Researcher: The target is the polymerase beta nucleotidyltransferase domain-containing protein from a Spirochaetota bacterium.

Target sequence: MSVDFGVDMKKVREFLKGKTEKRRLLLDERYERACRDFESIAGRVADELNPVRIYQWGSLLDRRRFSEISDIDIAVEGLNGPEEYFRTVGIAMDISSLPVDVVEMEKIPSDIADRIRKKGRIVYERKDQ

Starting minibinder: MESRERRLLKRFLRKLKKYLRRLEEYLEKGPSPPLVQQYNRIKPVYHEYRRLFREEFDDEDDR

Folding the sequences together gives this model.
Amino acid sequence: MSVDFGVDMKKVREFLKGKTEKRRLLLDERYERACRDFESIAGRVADELNPVRIYQWGSLLDRRRFSEISDIDIAVEGLNGPEEYFRTVGIAMDISSLPVDVVEMEKIPSDIADRIRKKGRIVYERKDQ
Amino acid sequence: MESRERRLLKRFLRKLKKYLRRLEEYLEKGPSPPLVQQYNRIKPVYHEYRRLFREEFDDEDDR
Repeated sequence: MSVDFGVDMKKVREFLKGKTEKRRLLLDERYERACRDFESIAGRVADELNPVRIYQWGSLLDRRRFSEISDIDIAVEGLNGPEEYFRTVGIAMDISSLPVDVVEMEKIPSDIADRIRKKGRIVYERKDQ
Repeated sequence: MESRERRLLKRFLRKLKKYLRRLEEYLEKGPSPPLVQQYNRIKPVYHEYRRLFREEFDDEDDR
């Protein structure tokens, strides 16, 4: 069914376009803050806990996938026990006001871990002695 | 206040609640001063943000 609303549909499209562009700008600013926060968290975790690896993954890898409700997703490999896991959570809370999801590579389902290894970004890797 | 901010704060509260629940489970299994330290840090933050959420957005829906 084809309906021609002429001026009205053009005005509606222009309004929605403007609203979408404003939302996009605010989301870009939020994305950039999330990236800075991620880098700060990863740096502090590397310095304090020296895990085997830290990965960036999820929507932070691709600005187009990042949304208002996106978490900062950080995966960590080689933490020693729940104390280091929750210390990582504490570091994240010290640095960011955004939701942070901290996962342990050894404790998530293997298909999810494989996806992080394949599509995620290693941002810290402990060197051999 | 906008609904986007309400949704974000609610998501943040759910994360904190999840972390507190996991900490409580570990502490039930045995004493751990480092975990007690993280629990005592996270719990007041969670309660302060929950109070803010109820005062600013919706006192009725998130009890």

Modeller: All structures and outcomes here come from computation, not measurement.

Researcher: What do the binder substitutions p.Arg11Lys and p.Val45Ala do?

Modeller: Predicted affinity is higher, making this the running best. In helix 1, Lys11 keeps arginine's hydrogen bond to the backbone of target Ile69 but loses the salt bridge to Asp71. In helix 2, the smaller Ala45 gives up contact with target Met93. These losses don't explain the gain.

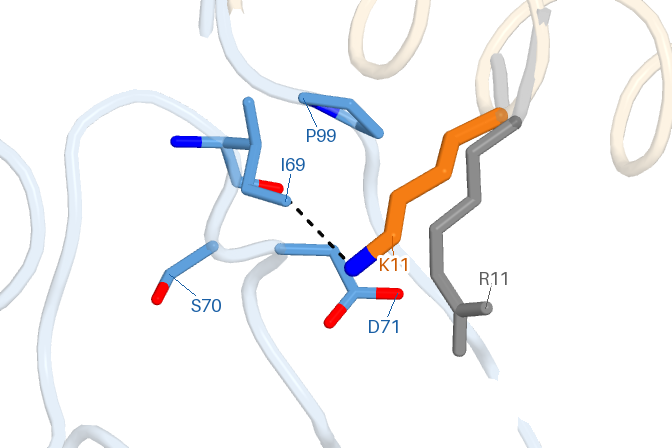
Position 11 with p.Arg11Lys, old binder overlaid on the new pose, shows the old side chain in gray, the new in orange, and target Ile69, Asp71 and Pro99 in blue. The close-ups each come from a single predicted structure, whose polar contacts are dashed; the text follows the consensus of the predictions, so the two can differ.

Researcher: What about p.Phe12Ile on that design?

Modeller: The predicted effect is positive, and Ile12 stays. Phenylalanine lay against the target's loop residues Leu98 and Pro99, whereas isoleucine here touches only Pro99. A smaller hydrophobic side chain may fit that loop more comfortably.

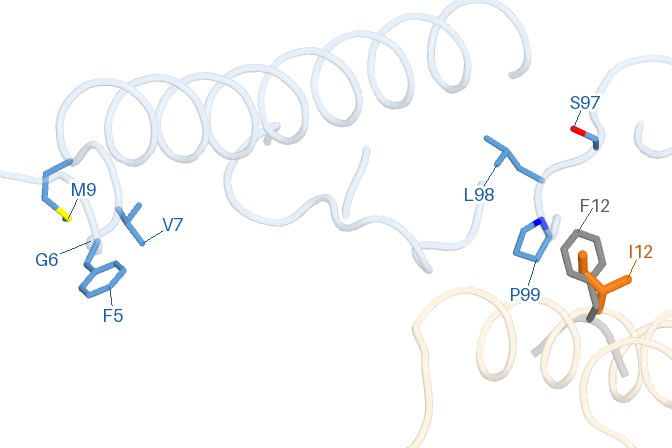
The p.Phe12Ile site is shown with target Ser97, Leu98 and Pro99.

Researcher: And p.Arg7Gly with p.Arg41Asp?

Modeller: Predicted affinity is much lower, so both are dropped. Arg7 rested against target Ile69, and Arg41 formed a salt bridge with target Asp94. The variant can't be placed reliably, but glycine could loosen helix 1, and aspartate would probably repel Asp94.

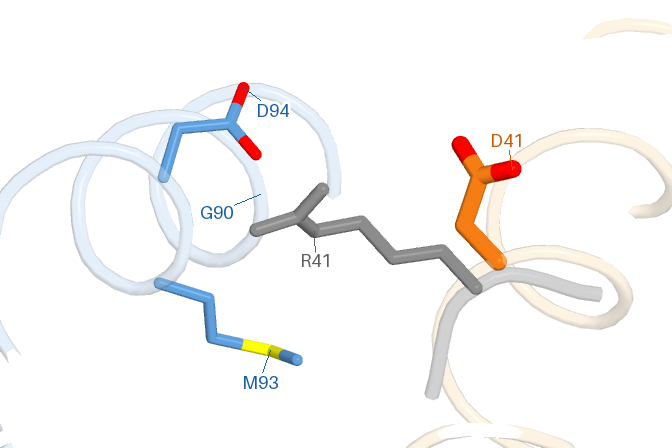
Target Gly90, Met93 and Asp94 accompany p.Arg41Asp.

Researcher: How do p.Leu13Ile and p.Ser32Thr fare?

Modeller: They have a positive predicted effect and join the running best. Position 13 has no lasting target contact either way, and Thr32, in the binder's loop, preserves serine's hydrogen bond to target Glu83. Elsewhere, binder Lys11, Lys15 and Tyr19 gain contacts, while Tyr19 and Leu35 leave target Phe86. The cause is unclear.

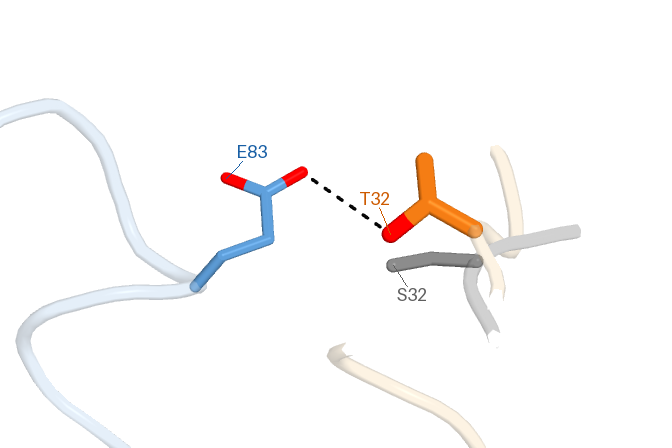
Target Glu83 is drawn beside p.Ser32Thr.

Researcher: What happens with p.Tyr26His and p.Gln38Tyr?

Modeller: The predicted effect is strongly negative, and neither is kept. Tyr26 covered target Pro82 and Phe86 and hydrogen-bonded to Lys107; the smaller, more polar histidine retains only Pro82. In helix 2, Tyr38 meets target Phe86 and Arg87, as glutamine did. Lost coverage at 26 is a plausible cause.

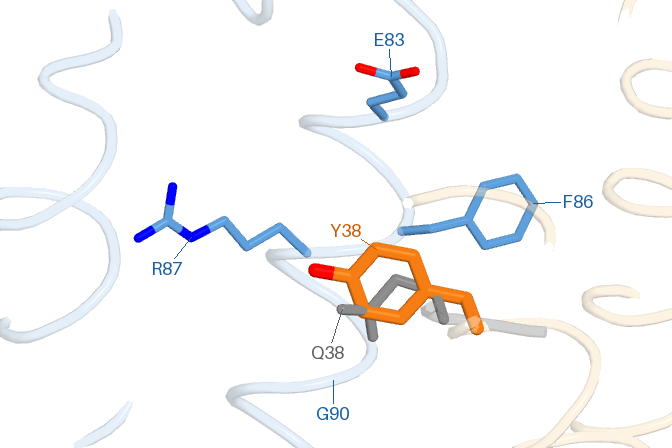
The view of p.Gln38Tyr includes target Glu83, Phe86 and Arg87.

Researcher: What comes of p.Arg4Ala with p.Lys15Leu?

Modeller: This pair gives higher predicted affinity and is carried forward. Ala4 still touches target Glu68, without putting a positive charge near target Arg23. Leu15 gives up lysine's salt bridge to target Asp71 and lies against Pro99 and Asp101, while binder Lys18 gains a salt bridge to Asp101. Less repulsion, hydrophobic packing and the new charge pair could each contribute.

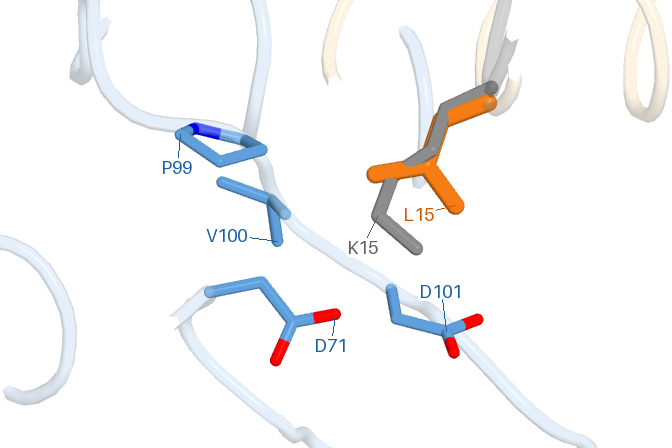
Target Asp71, Pro99, Val100 and Asp101 surround p.Lys15Leu.

Researcher: How about p.Leu8Phe and p.Lys11Phe?

Modeller: Predicted affinity is far lower, so the running best stands. Residue 8 keeps target Pro99 but exchanges Ile69 for Arg30 and Leu98. Phe11 remains against target Asp71 and Pro99, yet its ring can't supply lysine's hydrogen bond to the Ile69 backbone. That loss, or crowding by the rings, may be responsible.

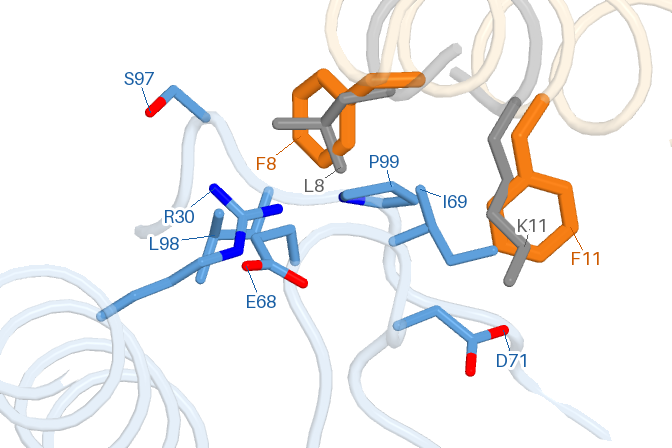
Both p.Leu8Phe and p.Lys11Phe appear with target Arg30, Ile69, Asp71, Leu98 and Pro99.

Researcher: And p.Leu8Val with p.Gln38Tyr?

Modeller: Their predicted effect is negative, and they are set aside. Val8 keeps leucine's target partners, Ile69 and Pro99, and Tyr38 keeps Phe86 and Arg87. Binder Lys11 loses touch with Pro99, but otherwise the contacts offer little explanation.

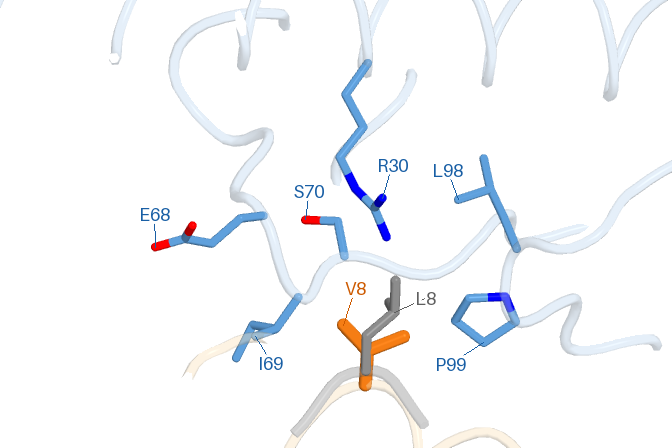
Here p.Leu8Val is shown with target Ile69, Leu98 and Pro99.

Researcher: What does the combination of p.Met1Ser, p.Leu8Val, p.Arg22Lys and p.Arg41Lys do?

Modeller: Predicted affinity is higher, and all four enter the running best. Position 1 stays off the interface, and Val8 again meets target Ile69 and Pro99. Lys22 retains target Phe86 but loses arginine's hydrogen bond to Tyr85. Lys41 keeps the salt bridge to target Asp94, trading a hydrogen bond to the Gly90 backbone for packing against Gly90 and Met93. No single substitution can be credited, though valine is evidently tolerated here.

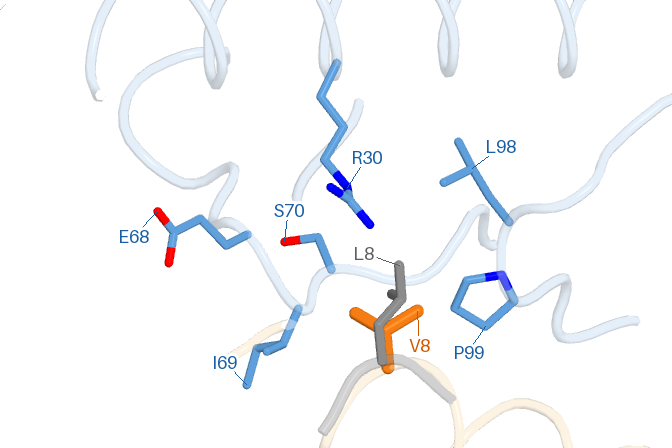
Target Arg30, Ile69 and Pro99 are drawn around p.Leu8Val.

Researcher: What follows from p.Pro34Glu and p.Gln38Tyr?

Modeller: The predicted effect is negative, so neither stays. Glu34 touches target Glu83 as proline did, and Tyr38 adds Glu83 to its partners. Meanwhile, binder Lys41 loses both target Met93 and the Asp94 salt bridge, which may account for the decline.

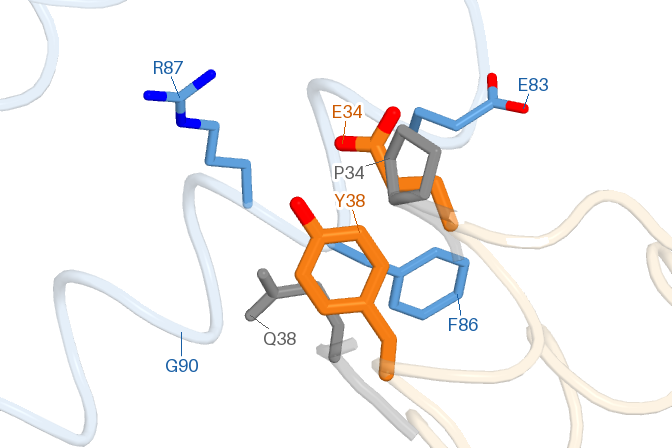
Target Glu83, Phe86 and Arg87 appear with p.Pro34Glu and p.Gln38Tyr.

Researcher: And p.Leu15Ser with p.Leu16Gln?

Modeller: These are discarded, with much lower predicted affinity. Leu15 lay against target Pro99 and Asp101, whereas serine only grazes Val100. Gln16 still reaches target Met93, but offers it a polar side chain in place of leucine. This stretch of helix 1 probably needs hydrophobic bulk.

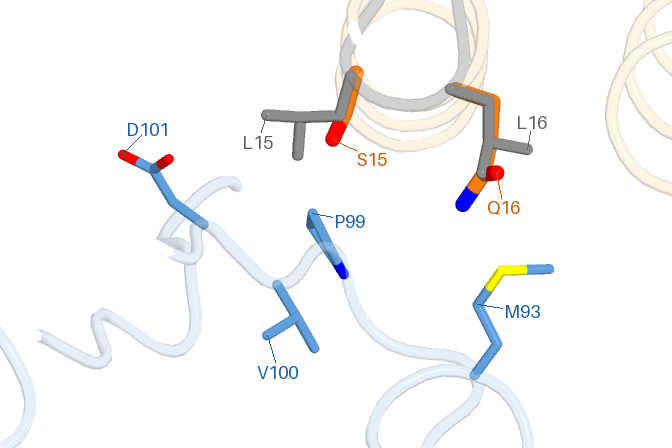
The p.Leu15Ser and p.Leu16Gln sites are shown with target Met93, Pro99, Val100 and Asp101.

Researcher: How does p.Gln38Tyr do alongside p.Tyr49Lys?

Modeller: Predicted affinity is about the same, and the running best is unchanged. Tyr38 again meets target Phe86 and Arg87, and Lys49 loses only a faint contact with target Ser97. Binder Lys41 no longer sits near the like charge of Arg87. So tyrosine at 38 can be accommodated, although no combination containing it has helped.

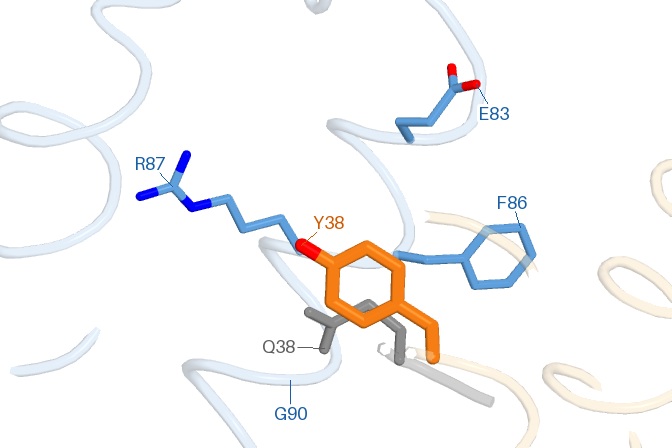
Target Phe86, Arg87 and Gly90 are pictured with p.Gln38Tyr.

Researcher: What about p.Arg7Gln and p.Pro34Glu?

Modeller: The predicted effect is neutral, and they aren't adopted. Gln7 preserves the contact with target Ile69, suggesting that length matters more than charge there. Glu34 keeps target Glu83 and adds Arg87, whose opposite charge might offset the neighbouring acid.

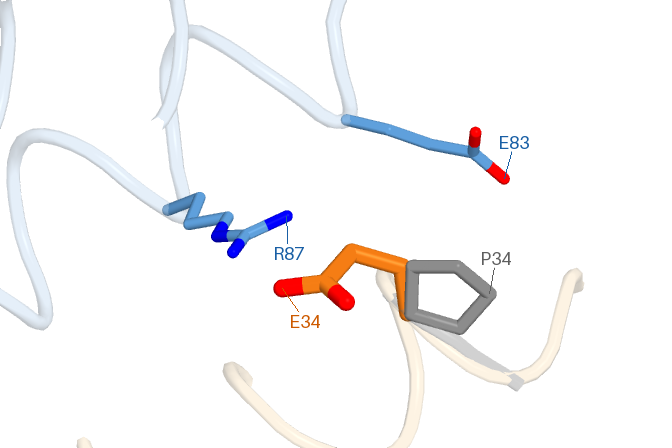
Target Glu83 and Arg87 are shown beside p.Pro34Glu.

Researcher: What do p.Lys18Pro and p.Ile42Val do?

Modeller: The predicted effect is sharply negative, so both are left out. Pro18 loses the salt bridge to target Asp101, and neighbouring binder Tyr19 loses its hydrogen bonds to the backbone of target Val100 and Val102, bonding to the Phe86 backbone instead. Val42 still touches target Met93. Proline distorting helix 1 is a likely explanation.

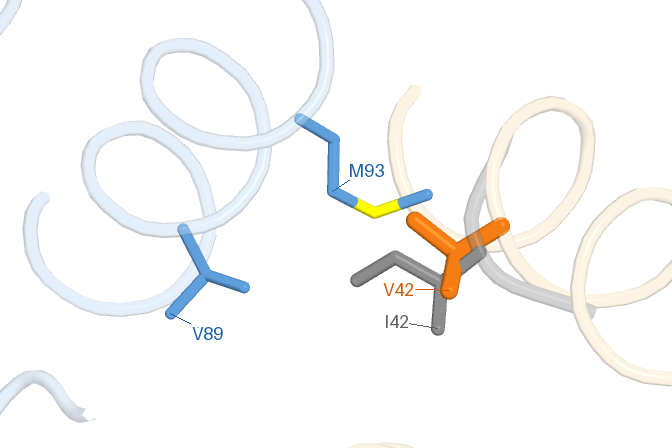
The close-up of p.Ile42Val includes target Val89 and Met93.

Researcher: And p.Arg7His, p.Lys18Tyr, p.Leu23Ile and p.Tyr26Phe together?

Modeller: Predicted affinity is far lower, and the running best holds. The binder shifts, and none of the new residues keeps steady contact. On the target, position 7 loses Ile69, 18 loses Asp101, 23 loses Phe86, and 26 loses Pro82 and Phe86. With the whole pose moving, the blame can't be assigned.

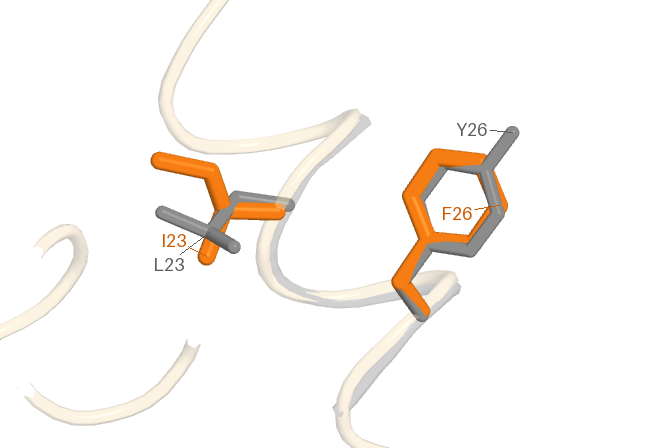
With the old binder overlaid on the new pose, p.Leu23Ile and p.Tyr26Phe have no target residue close enough to draw.

Researcher: What happens with p.Val8Asn and p.Lys22Ala?

Modeller: There is a large negative predicted effect, and neither is retained. Val8 nestled against target Ile69 and Pro99, and Lys22 lay along target Phe86. The variant's placement is too uncertain to read contacts from, but polar asparagine and short alanine would plausibly weaken those hydrophobic contacts.

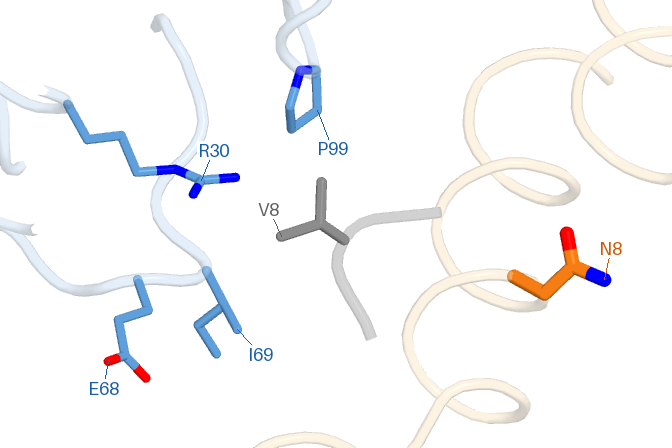
With the variant overlaid on the earlier design's pose, p.Val8Asn appears near target Arg30, Glu68, Ile69 and Pro99.

Researcher: Which design is best overall?

Modeller: The one from the ninth trial, with a confidently modelled interface and far higher predicted affinity than the start.

Its sequence: SESAERRVLKKIIRLLKKYLRKLEEYLEKGPTPPLVQQYNKIKPAYHEYRRLFREEFDDEDDR

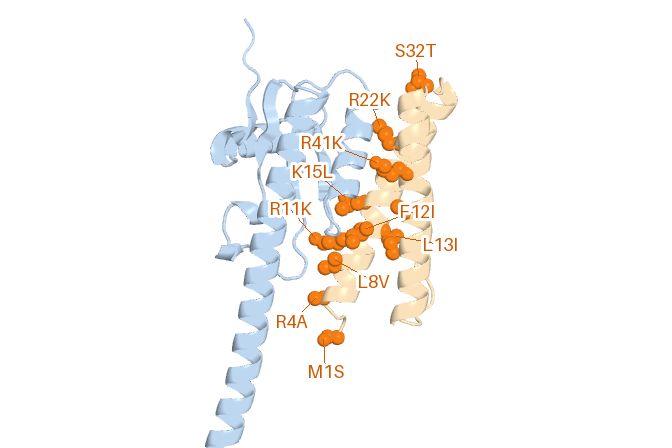
The whole final complex shows the target in pale blue, the binder in pale orange, and side chains that differ from the start as orange spheres.

Researcher: What does this target want from a binder?

Modeller: The predictions favor aliphatic side chains in helix 1: Val8, Ile12 and Leu15 around target Pro99, and Leu16 against Met93, which Ile42 also meets from helix 2. Binder Lys22, Leu23, Tyr26 and Gln38 cover target Phe86, and a long side chain at 7 reaches Ile69.

Polar contacts frame this core. Binder Lys11, Lys18 and Lys41 pair with target Asp71, Asp101 and Asp94, respectively. Tyr19 hydrogen-bonds to the target backbone at Val100 and Val102, and Thr32 to target Glu83.

Most substitutions came in groups, so individual lessons are tentative. Still, the predictions argue against proline or glycine within helix 1, aromatic rings at 8 and 11 together, polar replacements at 8, 15 and 16, losing the packing at 26, and an acid facing target Asp94.